# Mutating a minibinder against a ferritin-like protein

Our target was a ferritin-like domain-containing protein from Actinomycetota.

Target sequence: MSEITTPRELFLHELSDILYVERKLADETLPKLISEVRDDEFKAALEDHLDQTRGHVTNVEQVFGELGEEASAEKCLGFEGLKAEHDKLLEETSSDLIDSVDLGAAARTENYEIAAYEGLRRMAKALGEDKAVDLLDANLAQEKEALRLVEKIATRVSNESVKATA

Starting binder sequence: NAEEVAFYKRQYRSAMKLAKRLLEEEEPASRGEAVGLFIQAINAVRKSNDPEVQAFRPEIEAFAKEHFSDSDSARDFLAELLAQ

Nothing here was measured: all structures and binding effects were computational predictions.

## Ala29Glu/Gly32Lys/Ile39Val

We begin in binder helix 2, where Ala29 had no lasting contact, Gly32 grazed target Asp137, and Ile39 rested against target Asp134. Given Ala29Glu/Gly32Lys/Ile39Val, the binder was predicted to bind far worse, so the starting design remained the parent sequence.

Glu29 formed a salt bridge with target Arg121, Lys32 only brushed Asp137, and Val39 stayed against Asp134. Meanwhile, binder Glu33 left Asp137, and binder Asp76 lost its salt bridge to target Lys131. Those losses may have outweighed the gain, but we could not blame any one mutation.

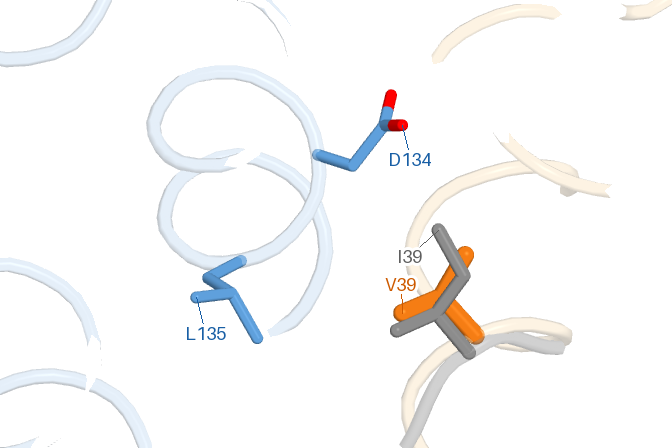
Ile39Val beside target Asp134 and Leu135, with the old side chain gray, the new one orange and target residues blue. Only one of the repeated predictions is pictured each time, with dashes for its possible hydrogen bonds; only those that persist from model to model count as bonds in the text.

## Glu33Asp

Binder Glu33 lay against target Asp137 and Ala141 and paired with Lys144. The Glu33Asp variant was modelled as binding much less tightly than the parent sequence and was dropped.

Asp33 kept Ala141 and the salt bridge but no longer reached Asp137. Farther away, binder Glu80 replaced Asp76 as the partner of target Lys131. Notice that keeping the charge was not enough, perhaps because this site needed a longer side chain to cover it.

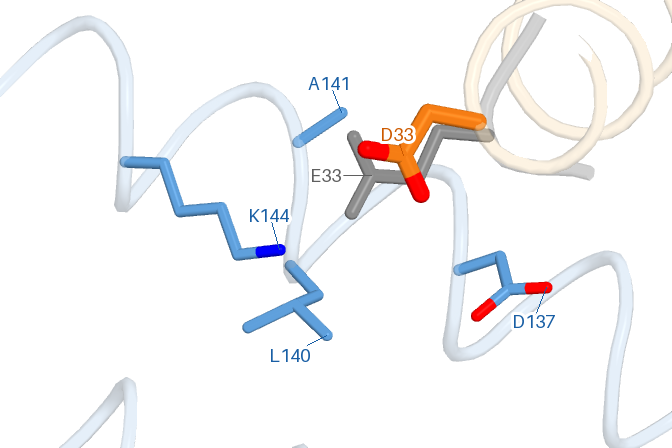
Glu33Asp with target Asp137, Leu140, Ala141 and Lys144.

## Gly32Lys

Binder Gly32, having no side chain, only skimmed target Asp137. The Gly32Lys mutant was expected to bind far less avidly than the parent sequence, which we kept.

Lys32 made a salt bridge with target Asp134, and no other contact was lost, so the contacts did not explain the result.

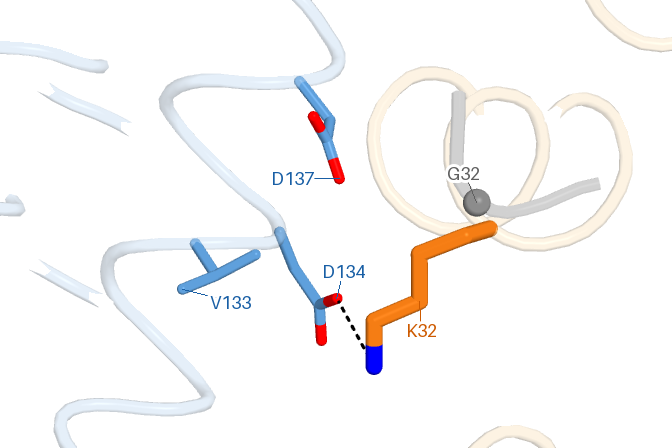
Gly32Lys with target Val133, Asp134 and Asp137.

## Arg10His/Ala15Ile/Glu33Val

In binder helix 1, Arg10 paired with target Asp51 and Ala15 lightly brushed Gln142, while Glu33 held its place by Asp137, Ala141 and Lys144. With Arg10His/Ala15Ile/Glu33Val, the computed complex was much less stable, and the parent sequence stood.

The binder could not be placed reliably, leaving no contacts to read. Histidine is shorter than arginine and mostly uncharged, and isoleucine and valine branch close to the backbone, which helices tolerate less well. Any of these might have mattered.

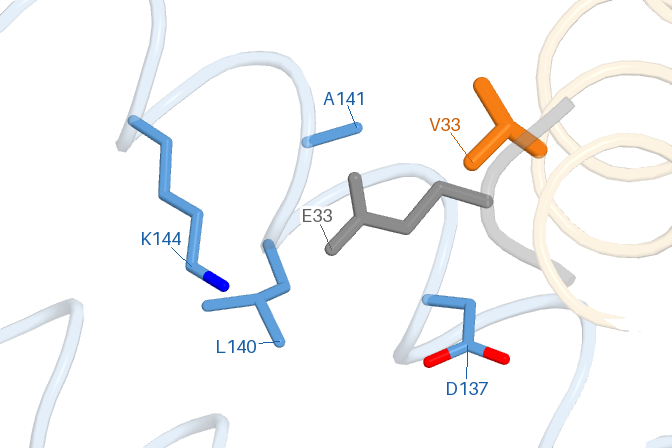
Glu33Val with target Asp137, Leu140, Ala141 and Lys144.

## Leu18Phe

Binder Leu18, on helix 1, nestled against target Ala141, Gln142 and Glu145. Given Leu18Phe, the binder was predicted to bind far worse, and leucine stayed.

No trustworthy binding arrangement emerged. Since both residues are hydrophobic, the likely trouble was shape: a broad, rigid ring may not fit where leucine lay against the target helix.

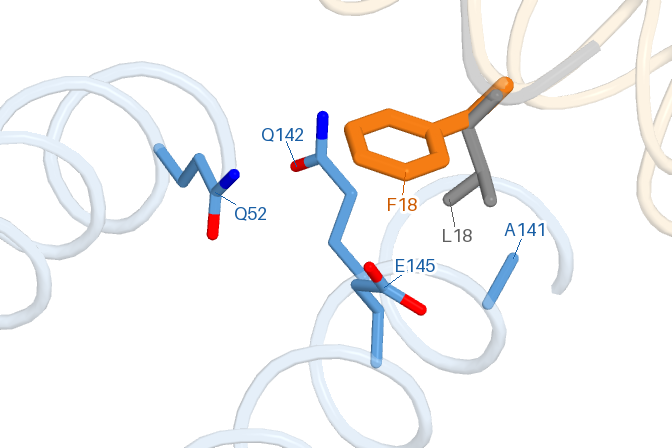
Leu18Phe laid onto the parent sequence's pose, with target Gln52, Ala141, Gln142 and Glu145.

## Arg10Tyr/Arg21Lys/Gln40Lys

Binder Arg10 paired with target Asp51, Arg21 paired with Glu145 while sitting near the like-charged Arg148, and Gln40 hydrogen-bonded to Asn59. The Arg10Tyr/Arg21Lys/Gln40Lys variant was modelled as binding much less tightly, so we retained the parent sequence.

Its position on the target was uncertain. Tyrosine cannot make a salt bridge, lysine offers less reach than arginine, and Lys40 added charge at a neutral polar contact. Their separate effects were unknown.

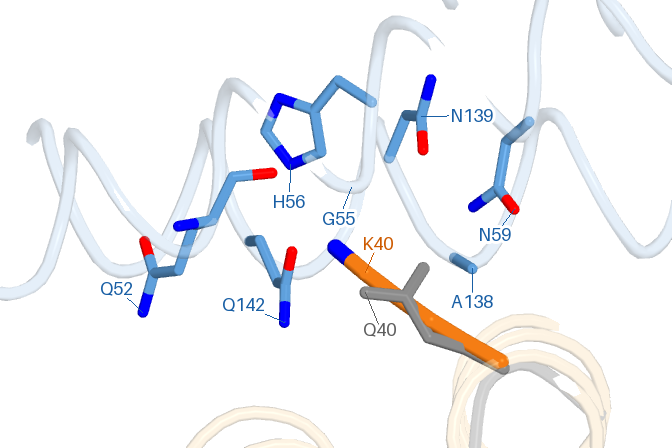
Gln40Lys laid onto the parent sequence's pose, with target residues including Gln52, Asn59 and Gln142.

## Glu33Leu/Ile39Val/Lys47Arg

Along binder helix 2, Glu33 met target Asp137, Ala141 and Lys144, Ile39 met Asp134, and Lys47 just reached Thr58. The Glu33Leu/Ile39Val/Lys47Arg mutant was expected to bind more avidly, and it became the parent sequence.

Leu33 gave up the salt bridge but covered Asp137, Leu140 and Ala141. Val39 remained against Asp134, and Arg47 lay along Thr58 and hydrogen-bonded to Asn59 and Gln62. Binder Glu80 also took over the Lys131 salt bridge from Asp76.

Leucine plausibly suited the nonpolar Leu140 and Ala141 and removed an acid from beside Asp137, while arginine's broad tip could serve neighbouring amides. The credit, though, belonged to the set.

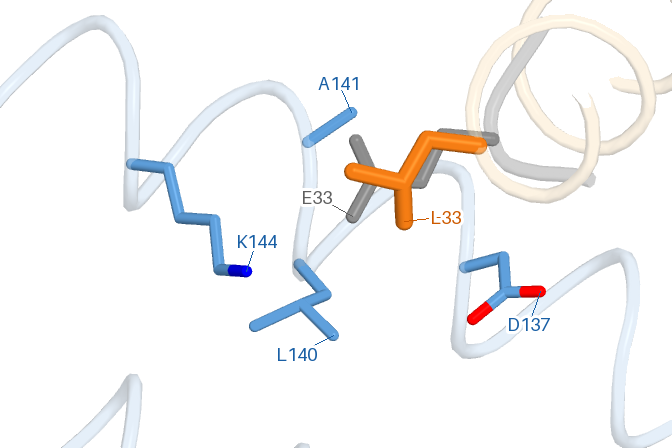
Glu33Leu with target Asp137, Leu140, Ala141 and Lys144.

## Ser14His/Leu33Lys/Ser73Asn

Binder Ser14 now lightly touched target Gln52 and Gln142, and Leu33 covered Asp137, Leu140 and Ala141. On helix 4, Ser73 sat against target Asp130 and hydrogen-bonded to Asp134. With Ser14His/Leu33Lys/Ser73Asn, the computed complex was far less stable, and none was carried forward.

No dependable placement was found. Lys33 would have put positive charge by a nonpolar patch and target Lys144, though crowding from either enlarged serine position was also possible.

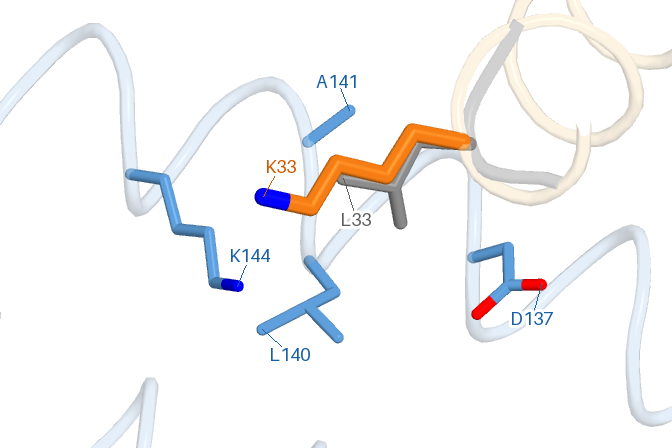
Leu33Lys laid onto the parent sequence's pose, with target Asp137, Leu140, Ala141 and Lys144.

## Gly32Lys

Binder Gly32 still grazed target Asp137, now in a parent sequence carrying Leu33, Val39 and Arg47. Given Gly32Lys, this binder was predicted to bind better, and the mutation joined the parent sequence.

Lys32 bridged both Asp134 and Asp137, despite the nearby positive charge of target Arg121. Remember that the same mutation had been strongly unfavorable earlier. Perhaps Glu33 had competed for the lysine, or the revised helix sat differently against these acids. Either way, its predicted value depended on the surrounding sequence.

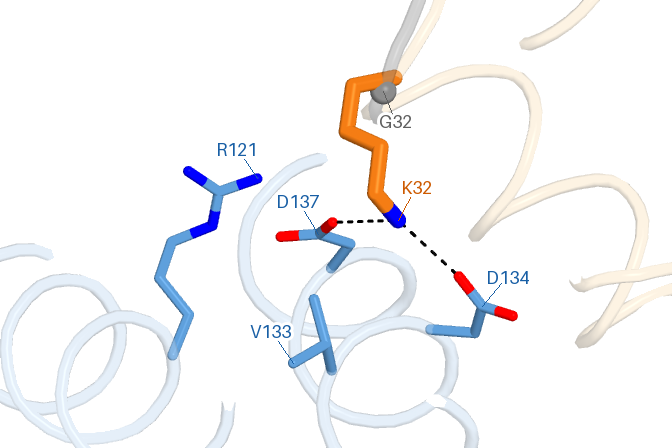
Gly32Lys with target Arg121, Val133, Asp134 and Asp137.

## Ala29Glu

Binder Ala29, early in helix 2, had no persistent partner on the target. The Ala29Glu variant was modelled as binding about as tightly as the parent sequence and was not adopted.

Glu29 paired with target Arg121 but also approached the like-charged Glu118, and binder Arg47 lost its hydrogen bond to Asn59. The gain and the costs may simply have cancelled.

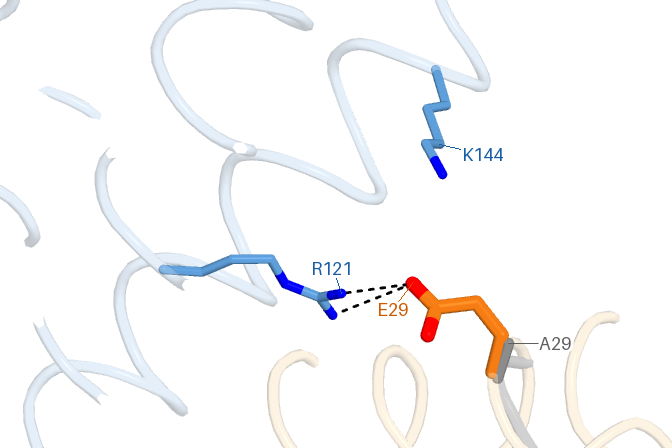
Ala29Glu with target Arg121 and Lys144.

## Ala29Glu/Glu61Ile/Ala64Ser

Neither binder Ala29 nor Glu61 and Ala64, both on helix 3, held any regular contact with the target. The Ala29Glu/Glu61Ile/Ala64Ser mutant was expected to bind more avidly, and all three mutations entered the parent sequence.

Glu29, still near Glu118, now paired with target Lys144 as well as Arg121. Ile61 and Ser64 stayed clear of the target. Because Ala29Glu alone had made little difference, the helix 3 pair apparently contributed, perhaps by subtly adjusting the binder's fold. The contacts did not show how.

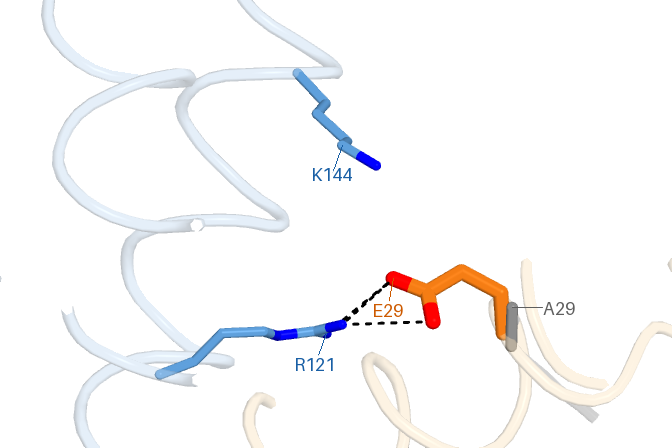
Ala29Glu, within the triple variant, with target Arg121 and Lys144.

## Leu18Ala/Arg47Asn/Ala74Arg

Binder Leu18 lay against target Ala141, Gln142 and Glu145, Arg47 engaged Thr58, Asn59 and Gln62, and Ala74 on helix 4 brushed Asp134. With Leu18Ala/Arg47Asn/Ala74Arg, the computed complex was much less stable, and we kept the parent sequence.

Ala18 and Arg74 found no lasting partners, and Asn47 retained only the bond to Gln62. The binder shifted: its Glu25 gained a salt bridge to target Arg148, but Glu29 lost Arg121 and Leu33 slid from Asp137 toward Lys144. Shortening the side chains at 18 and 47 probably removed support for the original seating.

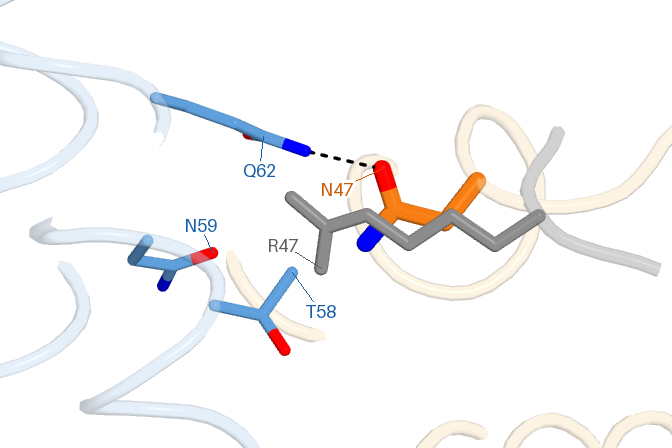
Arg47Asn with target Thr58, Asn59 and Gln62.

## Arg46Val/Ala74Arg/Phe77Gln

Binder Arg46 grazed target Gln62, Ala74 grazed Asp134, and Phe77 on helix 4 leaned on Lys131 and Leu135. Given Arg46Val/Ala74Arg/Phe77Gln, the binder was predicted to bind worse, so the parent sequence was unchanged.

This time Arg74 formed a salt bridge with Asp134. However, Val46 and Gln77 did not engage the target, binder Glu80 lost Lys131, and binder Lys32 came near the like-charged target Lys125. The new ion pair probably could not replace an aromatic ring covering leucine and lysine's hydrocarbon stem.

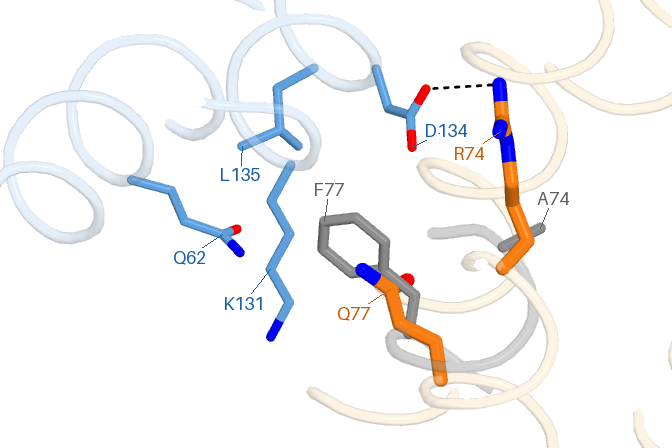
Phe77Gln and Ala74Arg with target Gln62, Lys131, Asp134 and Leu135.

## Leu22Tyr/Glu29Asp/Gln40Arg

Binder Leu22 just reached target Ala141, Glu29 bridged Arg121 and Lys144, and Gln40 hydrogen-bonded to Asn59. The Leu22Tyr/Glu29Asp/Gln40Arg variant was modelled as binding far less tightly and was set aside.

Its docking could not be trusted. As with Gln40Lys, a long positive side chain had replaced glutamine, so that site may dislike bulk or charge. Both cases included other mutations, however, and here a bulky Tyr22 or a shortened Asp29 could also have been responsible.

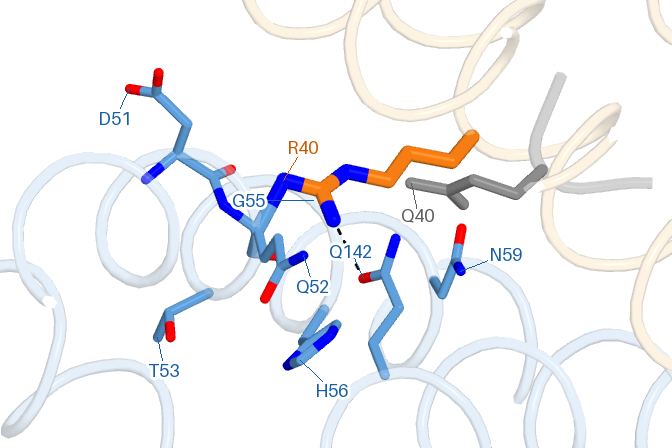
Gln40Arg with target residues including Gln52, His56, Asn59 and Gln142.

## Leu37Ala

Binder Leu37, midway along helix 2, pressed against target Ala141 and Gln142. The Leu37Ala mutant was expected to bind much less avidly than the parent sequence, so leucine stayed.

Ala37 only skimmed Ala138, and binder Asn43 lost its hydrogen bond to target Gln62. Trimming leucine likely left a gap and loosened contacts farther along the helix.

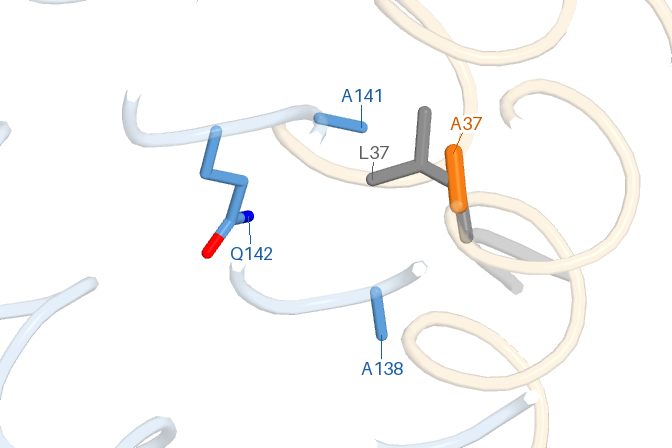
Leu37Ala with target Ala138, Ala141 and Gln142.

## What this target wants from a binder

The best design carried Ala29Glu/Gly32Lys/Glu33Leu/Ile39Val/Lys47Arg/Glu61Ile/Ala64Ser. It was predicted to bind far better than the start, with a confidently modelled interface.

Final binder sequence: NAEEVAFYKRQYRSAMKLAKRLLEEEEPESRKLAVGLFVQAINAVRRSNDPEVQAFRPEIIAFSKEHFSDSDSARDFLAELLAQ

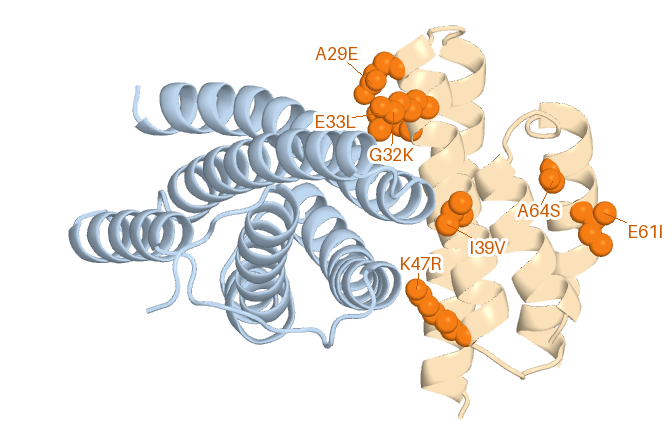
The final complex, with the target pale blue, the binder pale orange and side chains that differ from the start as orange spheres.

The predictions favored leucines at binder positions 18, 33 and 37, gathered around target Ala141. Single mutations gave the clearest evidence, against phenylalanine at 18 and alanine at 37. On either side, binder Phe7 lay against target Asp51 and Arg54, and Phe77 covered Lys131 and Leu135.

Around that packing, the favored design used long charged side chains: binder Arg10 for target Asp51, Arg21 for Glu145, Glu29 for Arg121 and Lys144, and Glu80 for Lys131. Binder Gln40, Asn43 and Arg47 supplied hydrogen bonds to target Asn59 and Gln62, and a small Ser73 bonded to Asp134. Lys32 was favored only once Leu33, Val39 and Arg47 were present, and its salt bridges were not among the final model's steady contacts.

The predictions argued against resizing the central leucines, against aspartate at 33 and, more tentatively, against replacing Arg10 or Phe77 or putting a long positive residue at 40. Above all, they favored keeping close packing, since a new salt bridge by itself did not reliably improve predicted binding.